Designing a minibinder against a DUF2513 domain-containing protein

The starting design is an 88-residue minibinder that lays its fourth helix against a largely helical surface of a DUF2513 domain-containing protein from Coriobacteriia.

Target sequence: MTRDYDTMRTVLAIVAANDGPTSYGDFISVRDEAALKRELARLEADGLIESTIEFQDGSGICLGGEISGLTPEGREFFRLIENDRVWALVSRTLDSAGIDVSYPLLKEVSEEIVKRYVIGFIPDM

Starting binder sequence: MSSKKEKKEKIAEELFKPLKEIEKNNIKLSPPDKKKIINDLKKLVKKNFKGKKKKKLKKKAEKLKKSSDDMVLFFQIFLFVLVVLKIL

In silico complex, binder last:
Amino acid sequence: MTRDYDTMRTVLAIVAANDGPTSYGDFISVRDEAALKRELARLEADGLIESTIEFQDGSGICLGGEISGLTPEGREFFRLIENDRVWALVSRTLDSAGIDVSYPLLKEVSEEIVKRYVIGFIPDM
Amino acid sequence: MSSKKEKKEKIAEELFKPLKEIEKNNIKLSPPDKKKIINDLKKLVKKNFKGKKKKKLKKKAEKLKKSSDDMVLFFQIFLFVLVVLKIL
Repeated sequence: MTRDYDTMRTVLAIVAANDGPTSYGDFISVRDEAALKRELARLEADGLIESTIEFQDGSGICLGGEISGLTPEGREFFRLIENDRVWALVSRTLDSAGIDVSYPLLKEVSEEIVKRYVIGFIPDM
Repeated sequence: MSSKKEKKEKIAEELFKPLKEIEKNNIKLSPPDKKKIINDLKKLVKKNFKGKKKKKLKKKAEKLKKSSDDMVLFFQIFLFVLVVLKIL
């Protein structure tokens, strides 16, 4: 399943905005619950969030747990993509049908976009 | 070992050349230039890969034609080059 990048960023943003743990209920604004669960699992697997959230097999009911926060890697990555104009370019770049981009490549593309924004290549920075 | 590293570096130079040219032109791509760049990337894939990897990468290169914005296309080519280099 291709990653849902807007859901991914929304999860990172919600976790980053909380002064303490994030519960599953804090994601009520994410309407596509299947995408939310997939991106939570992917973010944990990529080492971007610290999560103990678990779901019951079959039913998908949240059994509890929490996200204690972004990891140092997760905070660094979110810092790259938190600007909406940078994110628009990142997400449009990733909008290549059939490309499943690993986190390291996603980070590299995001870094290149941010770098060029800073040096004036993209005028709205 | 040295020969393998040297071949990979040469392929990387060929893959990054279109990006450097696009950048020098302030990310402005005419339709013929866009078509030529994508075809050149497909030729490099055909030259350097076989079988399943070749087919997969050629399909990815073909999808670059769908880009509606030259800035987006530039970074999509950048991403494509990174994918190719990782697979080499």

Binder residues Met71, Phe75, Phe78, Leu79 and Leu82 cover a nonpolar strip that includes the target's Leu89, Val101, Leu105, Val109 and Ile113. At its edges, binder Glu23 and Asp69 form salt bridges with target Arg116 and Arg92, respectively. All structures and shifts in binding here come from computation, not experiment. Each trial changes binder residues in the reference, the best design so far.

In trial 1, what do Lys53Asp, Lys63Asn and Phe74Tyr do, given that Lys53 has no stable contact, Lys63 hydrogen-bonds to the backbone of target Ala97, and Phe74 rests on target Arg116? The variant comes out ahead in the prediction and becomes the reference. Tyr74 hydrogen-bonds to Arg116, while Asp53 and Asn63 make no lasting contact. A ring with a hydroxyl plausibly suits arginine, though no change is tested alone.

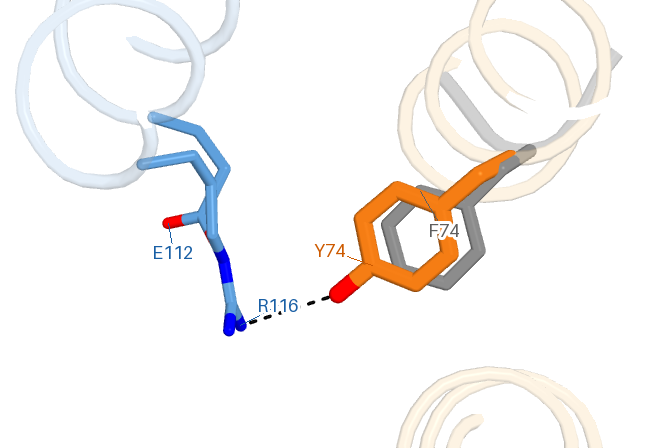
Phe74Tyr beside target Glu112 and Arg116, with the old side chain gray, the new one orange and target residues blue. Here and below, any dashes link polar atoms that lie close in one sampled model; a bond that most other predictions lack is treated as absent in the text.

Asn26 grazes target Phe121, and Met71 lies against target Leu89 and Ile122, so how does trial 2 fare with Asn26Gly and Met71Glu? Predicted affinity decreases sharply. No reliable bound arrangement emerges, perhaps because glutamate brings a charge onto a nonpolar patch.

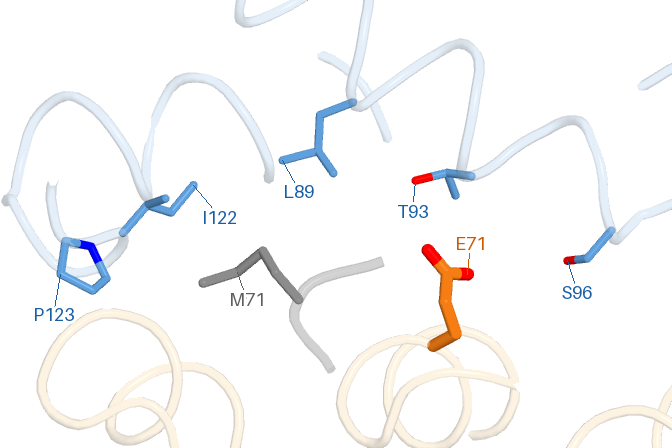
Met71Glu, overlaid on the earlier design's pose, near target Leu89, Ile122 and Pro123.

What follows from Phe75His and Leu79Val in trial 3, where Phe75 nestles among target Leu89, Thr93, Glu112, Ile113, Arg116 and Ile122, and Leu79 meets target Thr93, Val101 and Val109? The result is a far poorer predicted binder that cannot be placed with confidence. A more polar ring and a shorter side chain probably weaken the center of the interface.

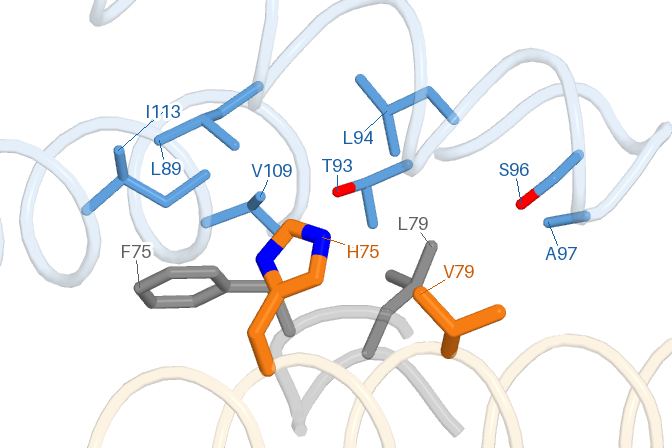
Phe75His and Leu79Val among target Leu89, Thr93, Val109 and Ile113.

How does trial 4 do with Lys60Leu, Met71Glu and Leu79Val, when Lys60 touches target Ile99 and bonds to the target's Ala97 backbone, and Met71 and Leu79 cover the nonpolar strip? It comes out behind in the prediction. On the target, Leu60 keeps only Ile99, Glu71 only Leu89 and Val79 only Val109. Thinner packing likely outweighs the contacts gained elsewhere.

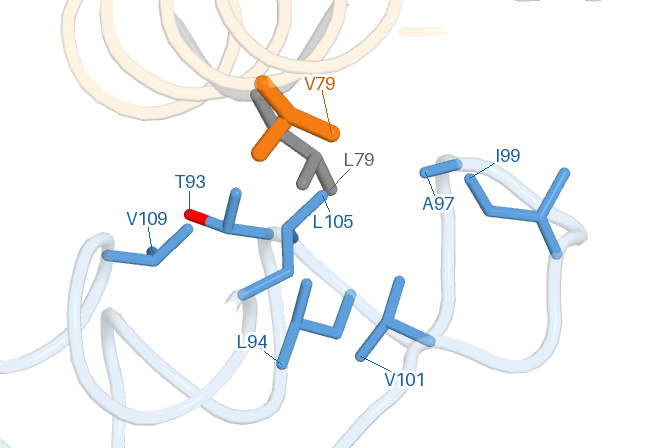
Leu79Val with target Thr93, Val101 and Val109.

Ile27 has no regular partner, while Tyr74 hydrogen-bonds to target Arg116, so what comes of Ile27Val and Tyr74Thr in trial 5? Predicted affinity decreases greatly, and the binder's position is uncertain. Threonine also has a hydroxyl, but is probably too short to stand in for tyrosine.

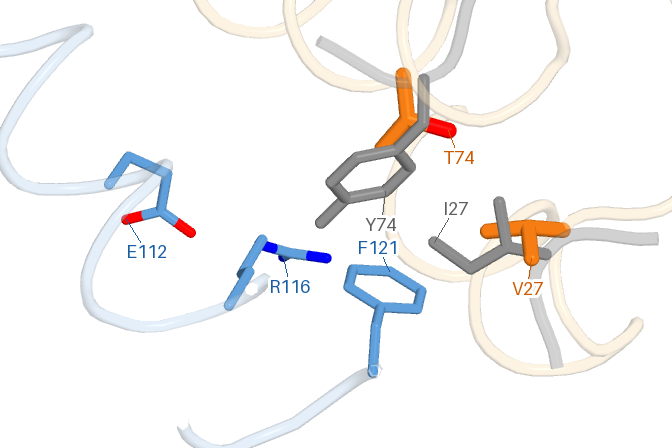
Tyr74Thr and Ile27Val near target Glu112, Arg116 and Phe121.

In trial 6, what is the effect of Phe78Val, Leu79Phe and Leu82Phe, where Phe78 contacts target Val109 and Glu112, Leu79 shares Val109, and Leu82 contacts target Leu105 and Glu108? The design falls far behind in the prediction, with no convincing complex. All three positions stay hydrophobic, which suggests that shape matters as well.

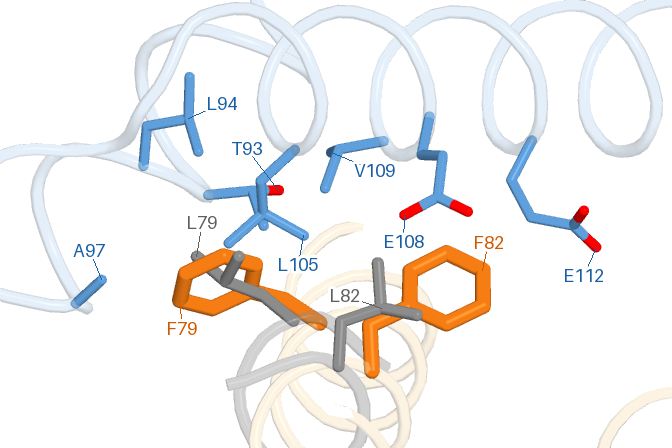
Leu79Phe and Leu82Phe facing target Thr93, Leu105, Glu108 and Val109.

What about trial 7, which makes Phe78Tyr and Leu79Phe at the two residues touching target Val109? This is a much poorer predicted binder, lacking a dependable placement. Leu79Phe is shared with the previous trial, so crowding there is a reasonable suspicion, although the new hydroxyl may contribute.

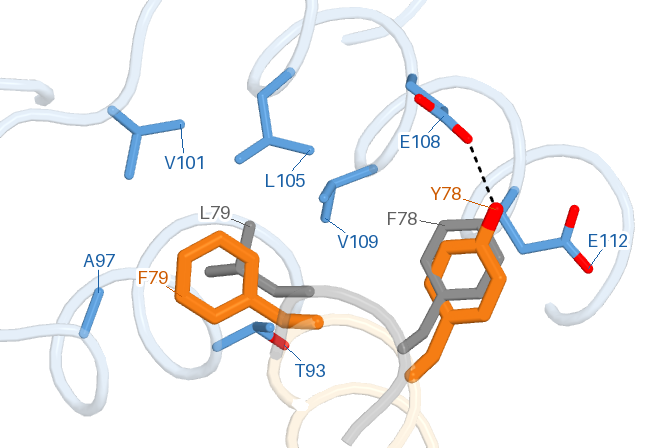
Leu79Phe and Phe78Tyr around target Val101, Val109 and Glu112.

Glu23 pairs with target Arg116 but lies near the target's like-charged Glu112, Asn26 brushes target Phe121, and Leu82 meets target Leu105 and Glu108, so how do Glu23Gly, Asn26Phe and Leu82Phe fare in trial 8? Predicted affinity decreases steeply, leaving no trustworthy structure. A lost salt bridge, a helix loosened by glycine or the added bulk could each be responsible.

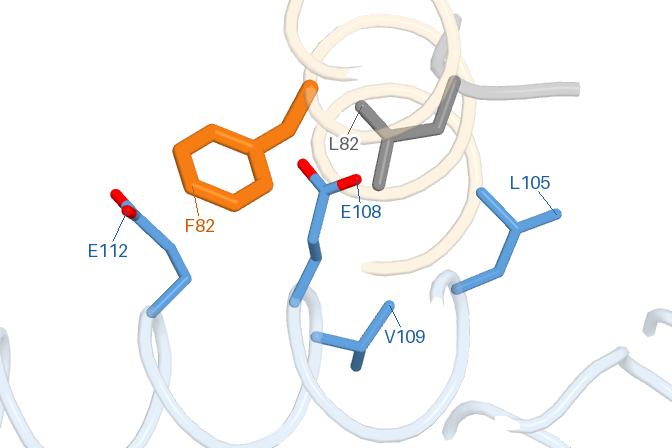
Leu82Phe, overlaid on the earlier design's pose, beside target Leu105 and Glu108.

What does trial 9 yield with Met71Leu, Phe78Asn and Val83His, given that Met71 covers target Leu89 and Ile122, Phe78 covers target Val109 and Glu112, and Val83 just reaches target Leu105? It comes out far behind in the prediction and finds no clear binding position. Replacing the ring at 78 with a small polar group is a plausible cause, but is not isolated.

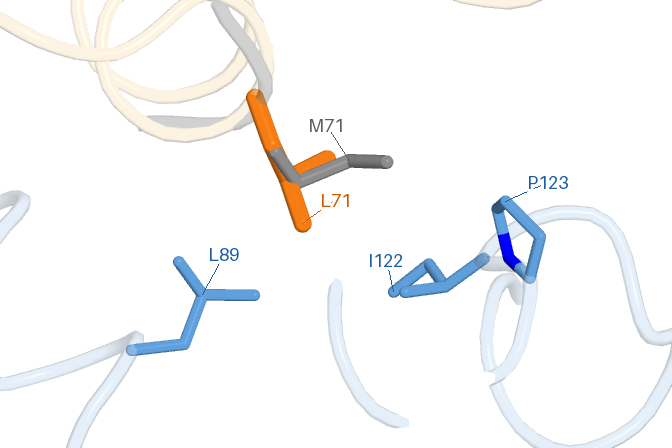
Met71Leu, overlaid on the earlier design's pose, with target Leu89, Ile122 and Pro123.

In trial 10, what happens with Met71Val, Phe75Asn and Gln76Leu, where Met71 and Phe75 share target Leu89 and Ile122, and Gln76 touches target Thr93 and hydrogen-bonds to the target's Ser96 and Arg92 backbone? The variant is a far poorer predicted binder. Its contacts cannot be read reliably, but losing the central ring of Phe75 seems the likeliest cause.

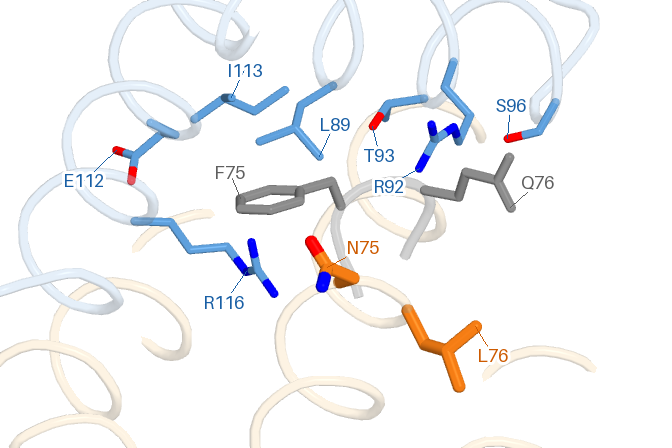
Phe75Asn and Gln76Leu near target Leu89, Arg92, Thr93 and Ser96.

With Tyr74 bonded to target Arg116, Phe75 against target Ile113 and its neighbors, and Phe78 on target Val109 and Glu112, how do Tyr74Glu, Phe75Tyr and Phe78Met perform in trial 11? There is a large decrease in predicted affinity, and the complex is poorly defined. Glutamate may be repelled by target Glu112, and a hydroxyl at 75 may be costly to bury.

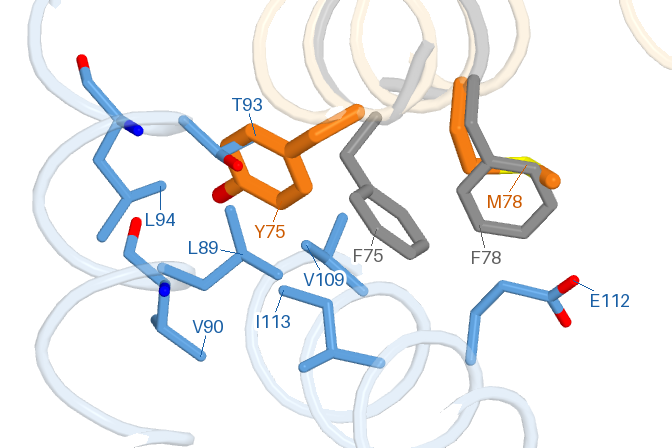
Phe75Tyr and Phe78Met, overlaid on the earlier design's pose, among target Leu89, Thr93, Val109 and Ile113.

What do Lys10Ala, Ile27Gly and Lys60Leu do in trial 12, when only Lys60 has steady partners, target Ala97 and Ile99? Predicted affinity increases, and all three changes enter the reference. Leu60 rests on both partners, Gly27 skims target Phe121, and Ala10 has no stable contact. Binder Lys59 also gains a hydrogen bond to the backbone of target Gly98. Leucine probably suits this nonpolar edge, though the credit may be shared.

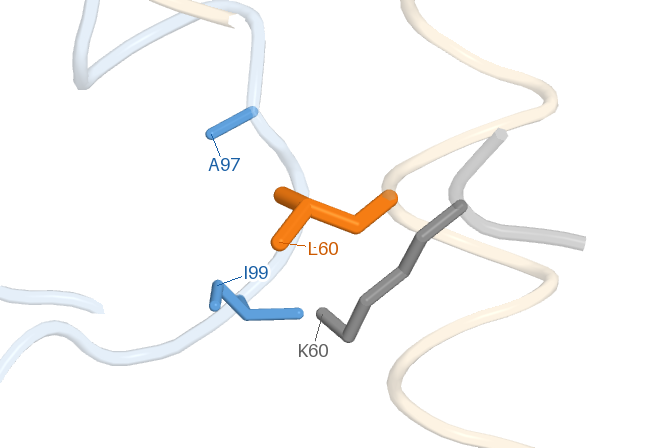
Lys60Leu beside target Ala97 and Ile99.

Lys56 lies on target Ile99, Gln76 hydrogen-bonds to the target's Ser96 and Thr93 backbone, and Leu79 meets target Val101 and Val109, so where do Lys56Leu, Gln76Leu and Leu79Val leave trial 13? It comes out about level in the prediction, and the reference stays. Leu56 keeps Ile99, Leu76 sits against target Thr93, Ser96 and Ala97, and Val79 makes only glancing contacts. A gain at 76 may offset a loss at 79.

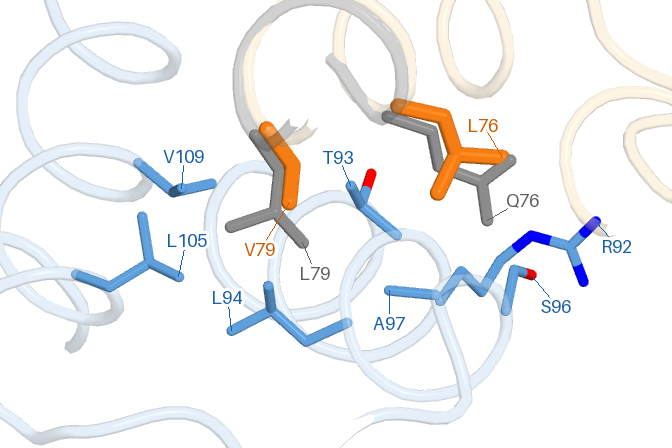
Gln76Leu and Leu79Val with target Thr93, Ser96, Ala97 and Val109.

How does trial 14 turn out with Leu60Val, Val72Trp and Phe75Trp, where Leu60 touches target Ala97 and Ile99, Val72 touches target Arg92, and Phe75 sits between target Leu89 and Ile113? It is a much poorer predicted binder, with no credible docking. Tryptophan may be too large for either site.

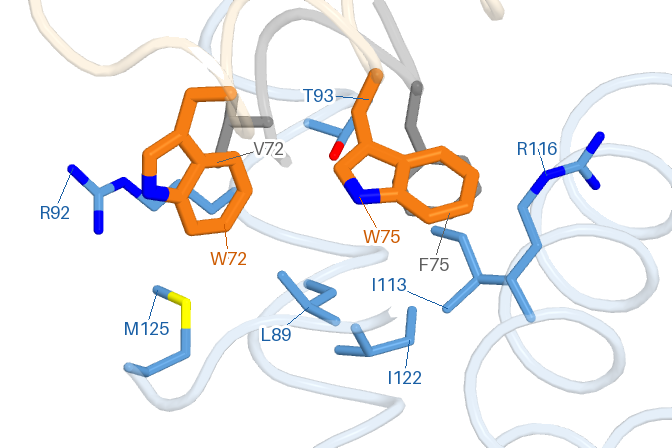
Phe75Trp and Val72Trp near target Leu89, Arg92, Ile113 and Arg116.

In trial 15, what results from Ser67Ile and Met71Glu, given that Ser67 has no lasting contact and Met71 lies against target Leu89, Phe121 and Ile122? Predicted affinity decreases markedly. Ile67 only grazes target Ser96, while Glu71 loses Phe121 and remains beside Leu89 and Ile122. Every variant carrying Met71Glu trails its reference, suggesting that this patch tolerates a negative charge poorly.

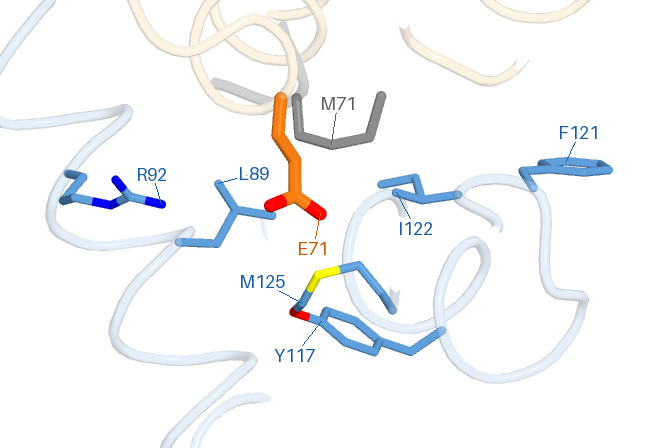
Met71Glu among target Leu89, Phe121 and Ile122.

Leu64 has no steady target partner, and Gln76 hydrogen-bonds to target Thr93 and Ser96, so what do Leu64Ile and Gln76Leu bring in trial 16? The design is a better predicted binder and becomes the reference. Ile64 stays out of the interface, while Leu76 lies against target Thr93, Ser96 and Ala97, this time with binder Leu79 intact. Nonpolar packing here appears to be worth more than the hydrogen bonds, though Ile64 could help indirectly.

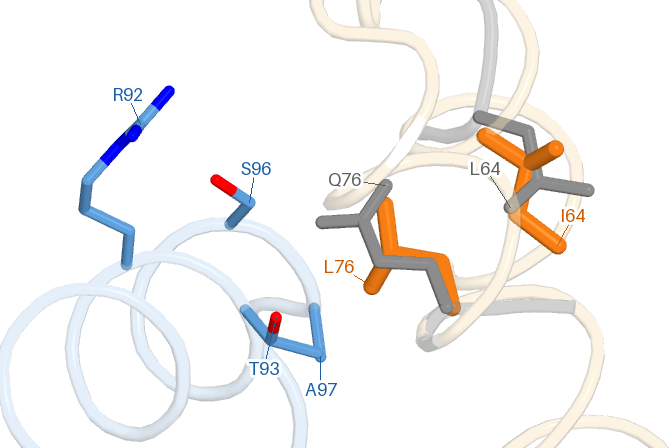
Gln76Leu and Leu64Ile with target Arg92, Thr93, Ser96 and Ala97.

What is the effect of Phe75Leu and Phe78Tyr in trial 17, where Phe75 fills the center of the site and Phe78 touches target Val109 and Glu112? The pair comes out behind in the prediction. Leu75 retains target Leu89, Thr93 and Ile113 but loses Glu112, Arg116 and Ile122, and Tyr78 loses Val109. A new hydrogen bond from binder Tyr74 to target Glu112 apparently cannot repay the lost packing.

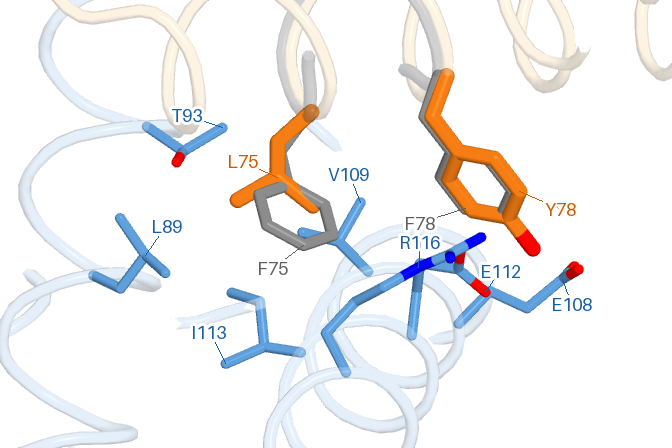
Phe75Leu and Phe78Tyr facing target Leu89, Val109, Glu112 and Ile113.

With Asn63 now bonded to the backbone of target Ala97, Val72 on target Arg92 and Phe78 on target Val109 and Glu112, how do Asn63Ser, Val72Ser and Phe78Lys fare in trial 18? Predicted affinity decreases by a wide margin. Ser63 adds a bond to the backbone of target Ser96, but Ser72 scarcely reaches Arg92, and Lys78 touches Glu112 without forming a salt bridge. Binder positions 78 and 79 both lose Val109, which likely contributes to the decline.

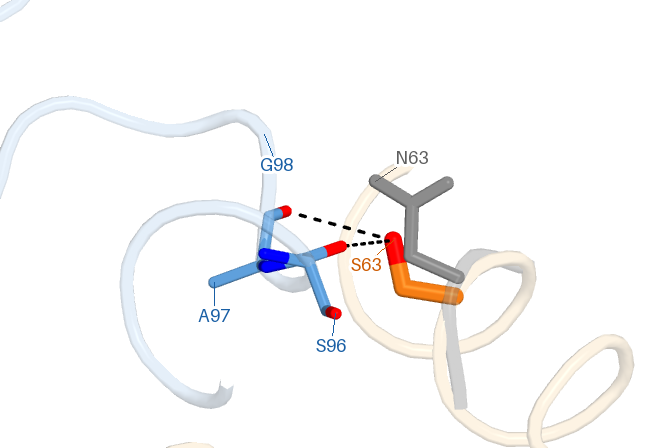
Asn63Ser beside target Ser96, Ala97 and Gly98.

The best design overall comes from trial 16 and is a far better predicted binder than the start, with a confidently modelled interface. It carries Lys10Ala, Ile27Gly, Lys53Asp, Lys60Leu, Lys63Asn, Leu64Ile, Phe74Tyr and Gln76Leu.

Final binder sequence: MSSKKEKKEAIAEELFKPLKEIEKNNGKLSPPDKKKIINDLKKLVKKNFKGKDKKKLKKLAENIKKSSDDMVLYFLIFLFVLVVLKIL

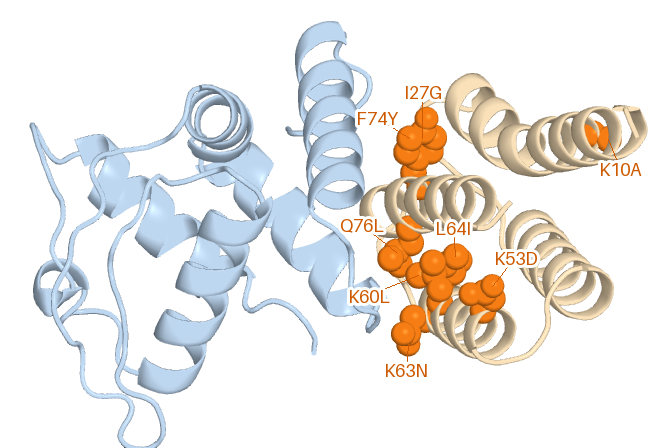
The whole final complex, with the target pale blue, the binder pale orange and side chains that differ from the start as orange spheres.

Against this target, the predictions favor a closely fitted hydrophobic face on the binder's fourth helix: methionine at 71, phenylalanine at 75 and 78, and leucine at 76, 79 and 82, with Val72 alongside and Leu60 extending the cover to target Ala97 and Ile99. Polar groups are favored at the rim, where binder Glu23 and Tyr74 engage target Arg116 and binder Asp69 pairs with target Arg92.

Because changes come in groups, the preference at any one position is an inference. With that caution, the predictions favor avoiding glutamate at 71, short polar side chains at 74, smaller, larger or more polar replacements at 75, smaller or more polar ones at 78, and aromatic bulk at 79 and 82.